# A nanobody against a cofactor biosynthesis domain, swap by swap

A glutamine on one of the target's helices stood out at this site: the starting nanobody both packed against it and hydrogen-bonded to it. The target was a dinitrogenase iron-molybdenum cofactor biosynthesis domain-containing protein from Desulfurobacteriaceae. Every structure and change in binding described here was predicted, not measured.

Target sequence: MKIAVPVTEDKRETEVTEFGRAPFFAIIEENNVRFVKNPGSEASSGAGVKASQFIINEGVEKVILKKPAGPHASSALEQAGIKVEIREGLKTLNEIF

Starting nanobody: EVQLVESGGGLVQPGGSLTLSCAASGFTFILSQMAWYRQAPGKKRELVAGISSGGNTRYDDSVKGRFTISRDNAKNSVYLQMNSLRAEDTAVYYCARLTLNSSGRIQFVWGQGTLVTVSS

In silico complex, binder last:
């Protein structure tokens, strides 16, 4: 399963942040992690939509978030069949391993 | 005019295999996000598998390891190889093009659908 997590830094000790304007996504496959820049992070508008498009294009199957994405991003992910898991209280990427 | 034409559906025994095909026309196929969805009677249409323009694939958990989505950009075609078929795979299968608009809404173009029946 390919999982995405919005994060602040491109390292494993990173904090989890909000979906649309996160600087990076951590992409997790079979306990391997890679970091990719989020094209939504510096968007003048539509950050959540740009982030959603990126997530869909990467072939992500699930997103783990500390809080719900905005309504447009949530709708796009659901329509594309991408699972969204909300973990209230999630602070760091290491908590997912 | 955007058109998607599915073929390859039919009746198959449990454990059997089928290959679905989707012929696309009327848009720039190589740049497009494509997918297969399915709808069983009384259920909503749900993702089976998706494939990005760059070839990245995603699968619903219920089909992962059994189904394979692929694309042939030279033939403007998307395929779904279905192996180890089960009764719960019985549905109408739809090829889809997905376009994400600026409001975050996915605009779908659907084919007419092809029926897959898995029955002993």
């Amino acid at each position: 399963m390919k999982i995405a997590v919005p994060v602040t830094e491109d390292k494993r000790e990173t904090e989890v942040t909000e979906f649309g304007r996160a600087p990076f996504f951590a992409i997790i496959e079979e306990n391997n992690v890679r970091f990719v820049k989020n094209p939504g992070s510096e968007a003048s508008s539509g950050a959540g939509v740009k982030a959603s498009q990126f997530i869909i294009n990467e072939g992500v199957e699930k997103v783990i978030l500390k809080k719900p994405a905005g309504p447009h991003a949530s709708s796009a992910l659901e329509q594309a069949g991408i699972k969204v898991e909300i973990r209230e209280g999630l602070k760091t990427l290491n908590e997912i391993f | 005019e955007v058109q998607l034409v599915e073929s390859g559906g039919g009746l198959v025994q449990p454990g059997g295999s089928l290959t679905l095909s989707c012929a696309a026309s009327g848009f720039t196929f190589i740049l497009s996000q494509m997918a297969w969805y399915r709808q069983a009677p009384g259920k909503k249409r749900e993702l089976v598998a998706g494939i990005s323009s760059g070839g990245n694939t995603r699968y619903d958990d219920s089909v992962k390891g059994r189904f394979t989505i692929s694309r042939d950009n030279a033939k403007n075609s998307v395929y779904l190889q279905m192996n180890s078929l089960r009764a719960e795979d019985t549905a109408v299968y739809y090829c889809a093009r997905l376009t994400l608009n600026s409001s975050g809404r996915i605009q779908f173009v659907w084919g007419q659908g092809t029926l897959v029946t898995v029955s002993s």

Numbering runs sequentially along each chain, without an antibody scheme. The glutamine, target Gln79, met binder Tyr37 from the framework and Ile106 and Phe108 from the CDR3 loop, while CDR2 lay along target Asn57 to Glu61. Each candidate was built on and compared with the parent sequence, the best design up to that point.

## R58Y and Y59F

The thing to know about R58Y with Y59F is that it greatly weakened predicted binding. In CDR2, binder Arg58 had rested against target Gly59, Glu61 and Ala80, hydrogen-bonding to the Ala80 backbone, while binder Tyr59 bonded through its backbone to target Glu61. The candidate could not be placed reliably, and neither swap could be singled out.

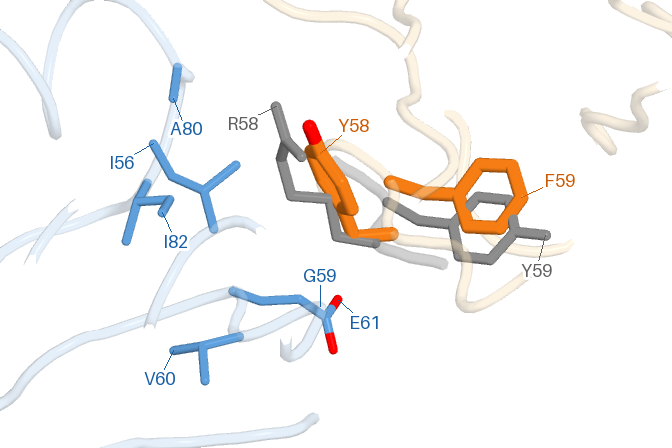
R58Y and Y59F, with old side chains gray, new ones orange, and target residues including Gly59, Glu61 and Ala80 blue. The close-ups each come from a single predicted structure, whose polar contacts are dashed; the discussion ignores those that don't recur across predictions.

## I30S and L31S

With I30S and L31S, predicted binding improved relative to the parent sequence. Neither CDR1 position held a steady target contact, whether hydrophobic or serine, so the contacts did not explain the gain. Both swaps were kept.

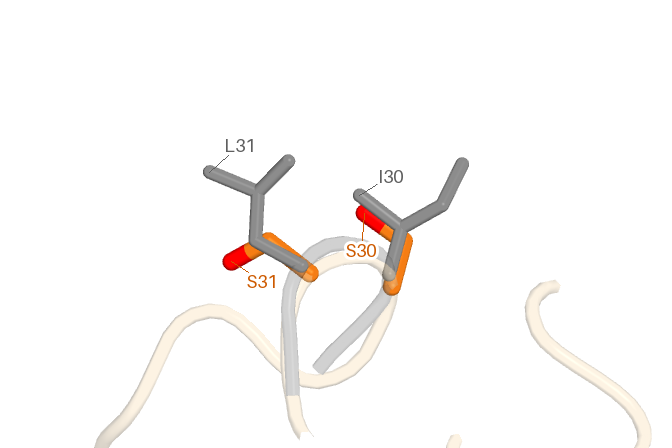
I30S and L31S, with no target residue near enough to draw.

## L98H and F108Y

The L98H and F108Y candidate was predicted to be a far weaker binder than the parent sequence. In CDR3, binder Leu98 had leaned on target Ala80, and binder Phe108 on target Gln79. Added polarity may have spoiled this packing, but no dependable pose emerged.

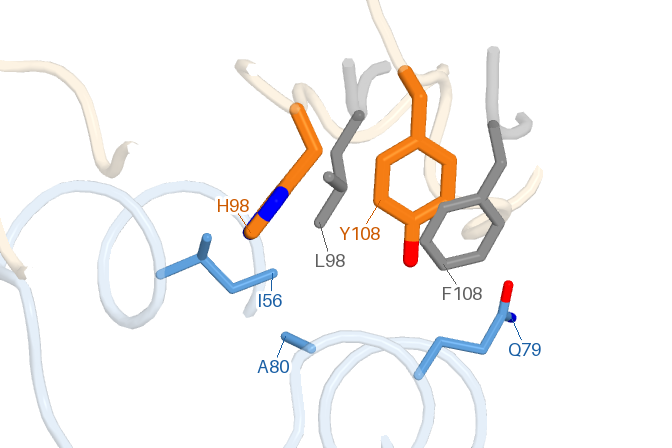
L98H and F108Y beside target Ile56, Gln79 and Ala80.

## R58N

With R58N, the modelled interaction lost much of its strength, and the pose became uncertain. Asparagine can donate hydrogen bonds, but it was probably too short to lie along target Gly59 and Glu61 and reach the Ala80 backbone as arginine had.

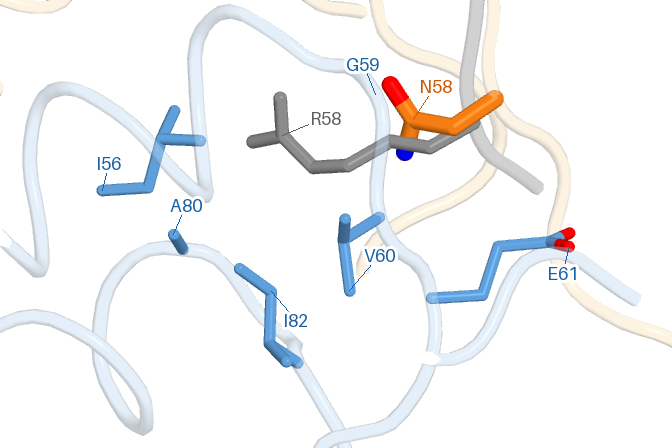
R58N near target Gly59, Glu61 and Ala80.

## Q33N

In the Q33N candidate, predicted recognition of the target was better. Binder Gln33, in CDR1, had packed against target Ile56, whereas asparagine hydrogen-bonded to target Asn57. Shortening the side chain by one carbon apparently positioned its amide for a polar partner. The swap was carried forward.

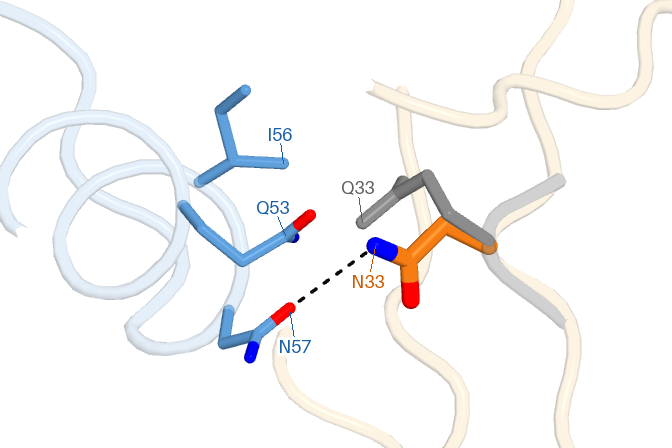
Q33N with target Gln53, Ile56 and Asn57.

## S52Q and R105H

Together, S52Q and R105H sharply weakened the computed interaction. In CDR2, binder Ser52 had nestled against target Asn57 and bonded to its backbone; glutamine bonded to the target Ile56 backbone instead, touching both residues. In CDR3, binder Arg105 had grazed target Gln79, and histidine grazed target Ser75 too.

A backbone hydrogen bond also appeared between binder Gly104 and target Ala76. Glutamine's bulk may have disturbed CDR2, though that swap was not tested alone.

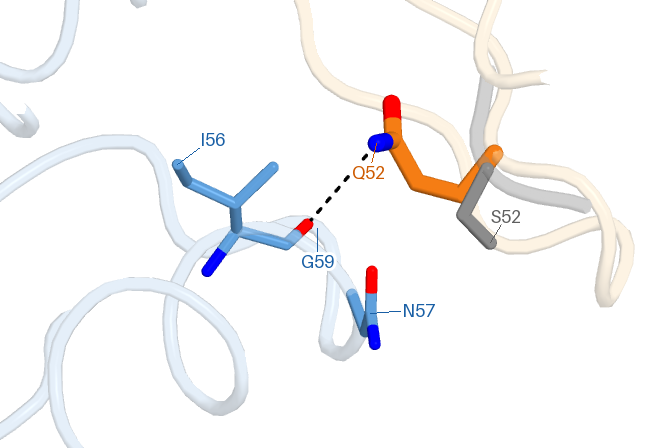
S52Q against target Ile56, Asn57 and Gly59.

## N33M and S102R

With N33M and S102R, expected binding deteriorated greatly. Binder Met33 traded the hydrogen bond to target Asn57 for packing against Ile56, while CDR3 position 102 only brushed target Val49 before and after. The lost bond was a plausible cause, although the added charge could also have mattered.

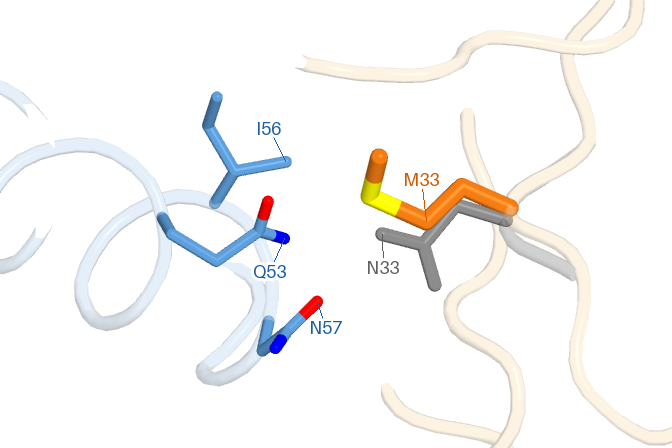
N33M beside target Gln53, Ile56 and Asn57.

## Y59K and F108S

The Y59K and F108S candidate was modelled as a much weaker binder. Binder Lys59 lacked tyrosine's backbone bond to target Glu61 and only skimmed target Lys83, while binder Ser108 lost the ring's contact with target Gln79.

Binder Ser52 and Asn56 also lost their bonds to the target Asn57 backbone, suggesting a shifted interface. New packing by binder Asn33, Leu47 and Asn56 did not compensate.

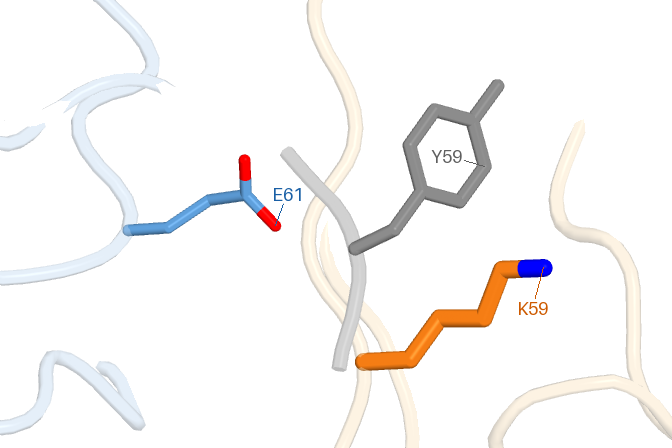
Y59K next to target Glu61.

## L100Y and G104W

The predicted interaction lost considerable strength with L100Y and G104W, both in CDR3. Binder Leu100 had sat among the target's helical residues Val49, Ser52, Gln53 and Ala76; tyrosine retained only Gln53. Binder Gly104 had bonded through its backbone to target Gln79, whereas tryptophan lay against target Val49 and His72.

Backbone bonds from binder Ser103 to target His72 and binder Ile106 to target Gln79 also vanished. The large rings probably displaced the loop.

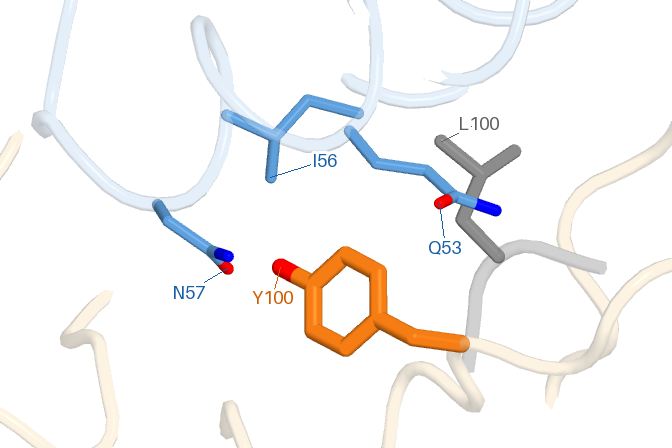
L100Y near target Gln53, Ile56 and Asn57, with the old binder laid onto the new pose.

## N56S and R58F

In the N56S and R58F candidate, computed recognition was far poorer, with no trustworthy pose. Binder Asn56 had bonded to the target Asn57 backbone and touched target Glu58. Serine may have fallen short, and a phenylalanine side chain could not replace arginine's hydrogen bond to target Ala80.

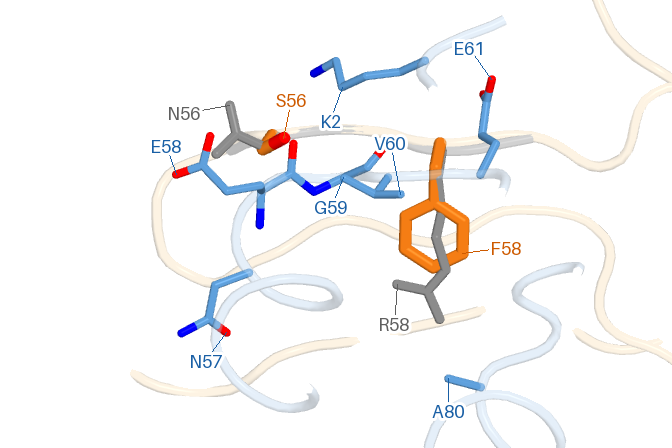
N56S and R58F laid onto the earlier pose, near target Asn57, Glu58, Glu61 and Ala80.

## N101L and F108H

The pairing of N101L with F108H greatly weakened the predicted interaction. CDR3 position 101 stayed in marginal contact with target Val49, but binder His108 scarcely reached target Gln79, where phenylalanine had packed. The smaller, more polar ring seemed the likelier cause. The backbone bond between binder Gly104 and target Ala76 formed here too.

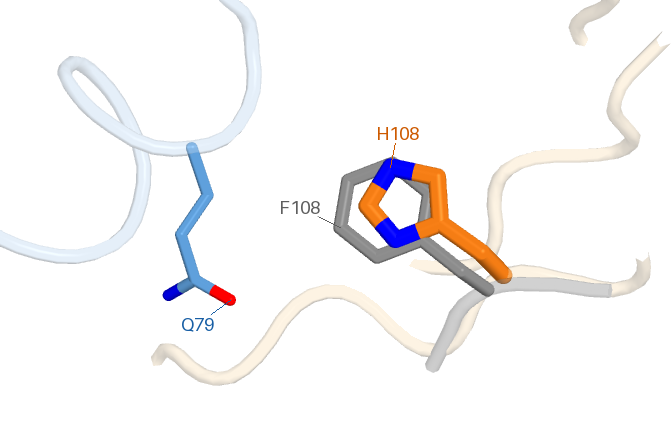
F108H beside target Gln79.

## N33Y and G104A

With N33Y and G104A, modelled binding deteriorated severely, leaving no reliable pose. Tyrosine removed the binder amide that had bonded to target Asn57, and alanine may have strained the binder backbone where it met target Gln79. Either could have been responsible.

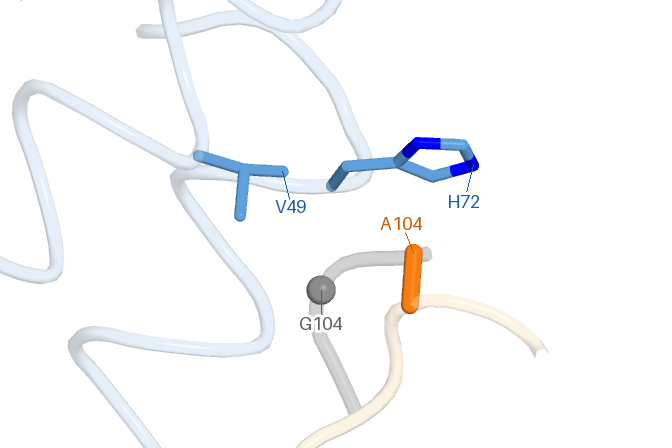
G104A laid onto the earlier pose, near target Val49 and His72.

## R58H

The R58H candidate was expected to bind far more weakly than the parent sequence, and its placement was unresolved. Like asparagine, histidine offered hydrogen bonding but presumably lacked the reach to the target Ala80 backbone.

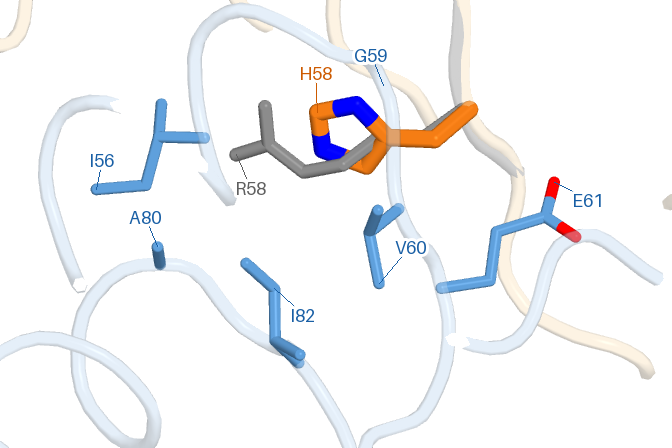
R58H laid onto the earlier pose, near target Gly59, Glu61 and Ala80.

## N101L and Q107D

The computed interaction gained strength with N101L and Q107D, and both CDR3 swaps were kept. Binder position 101 still only brushed target Val49, and position 107 had no steady contact before or after. Binder Gly104 gained the backbone bond to target Ala76, but poorer candidates had shown it too, so the contacts did not fully explain the gain.

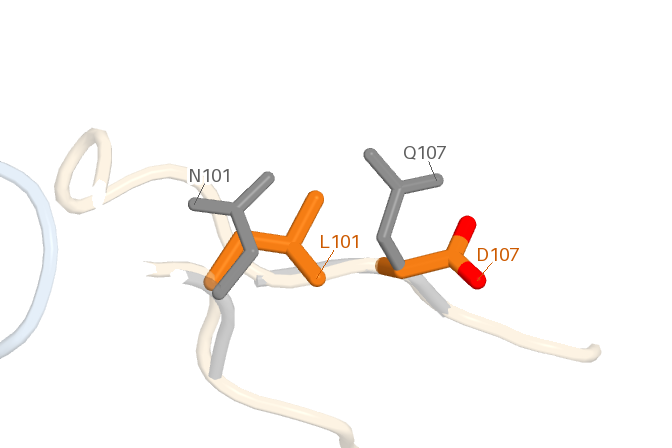
N101L and Q107D, with no target residue close enough to show.

## R58V and I106L

In the R58V and I106L candidate, predicted recognition was much poorer, and no convincing pose emerged. Valine could not supply arginine's bond to target Ala80. Binder Ile106 had fitted against target Gln79 and Ala80, so leucine's different branching may have added to the loss.

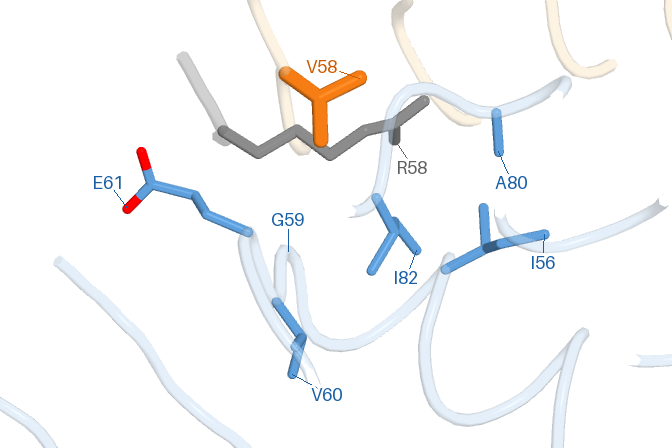
R58V beside target Gly59, Glu61 and Ala80.

## R58L and F108V

Combining R58L with F108V greatly weakened the modelled interaction and left the pose undetermined. Leucine had no side-chain donor for target Ala80, and valine offered target Gln79 less surface than phenylalanine had. Hydrophobic character alone apparently did not suffice.

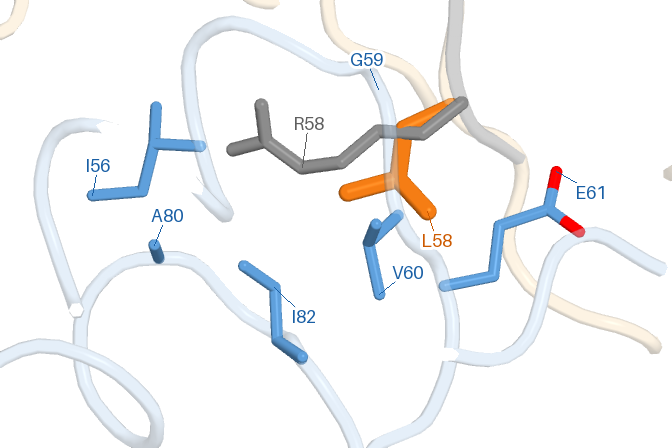
R58L laid onto the earlier pose, near target Gly59, Glu61 and Ala80.

## What this target wants from a binder

The best design carried I30S, L31S, Q33N, N101L and Q107D. It was predicted to bind far better than the start, with a confidently modelled interface.

Final nanobody: EVQLVESGGGLVQPGGSLTLSCAASGFTFSSSNMAWYRQAPGKKRELVAGISSGGNTRYDDSVKGRFTISRDNAKNSVYLQMNSLRAEDTAVYYCARLTLLSSGRIDFVWGQGTLVTVSS

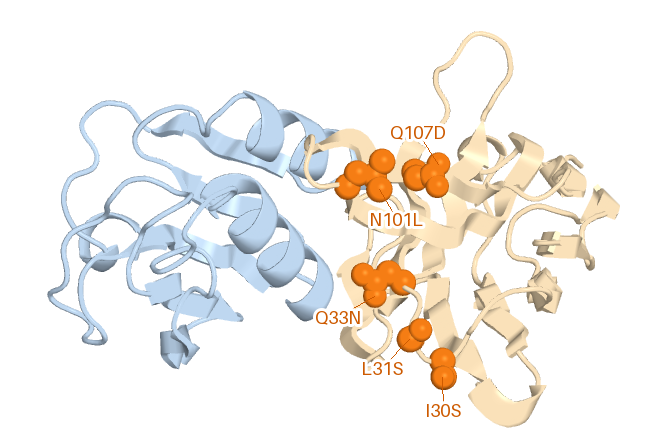
The final complex, with the target pale blue, the binder pale orange and side chains differing from the start as orange spheres.

The predictions most clearly favored arginine at binder position 58, long enough to cross target Gly59 and Glu61 and bond to the Ala80 backbone. Every replacement, alone or paired, fared far worse. Around target Asn57 they favored short polar side chains: binder Asn33 and, on evidence from paired swaps only, Ser52 and Asn56.

In CDR3, again judging from pairs, they favored Leu100 against the target's helices, a compact Gly104, and hydrophobic Ile106 and Phe108 against target Gln79. Binder Tyr37, Leu47 and Lys64, the last forming a salt bridge with target Glu61, also lined the interface but were never varied.

The predictions argued against added bulk at binder positions 33, 52, 100 and 104, and against smaller or more polar residues at 108. Apart from Q33N, the favored swaps lay where the binder had little or no contact with the target.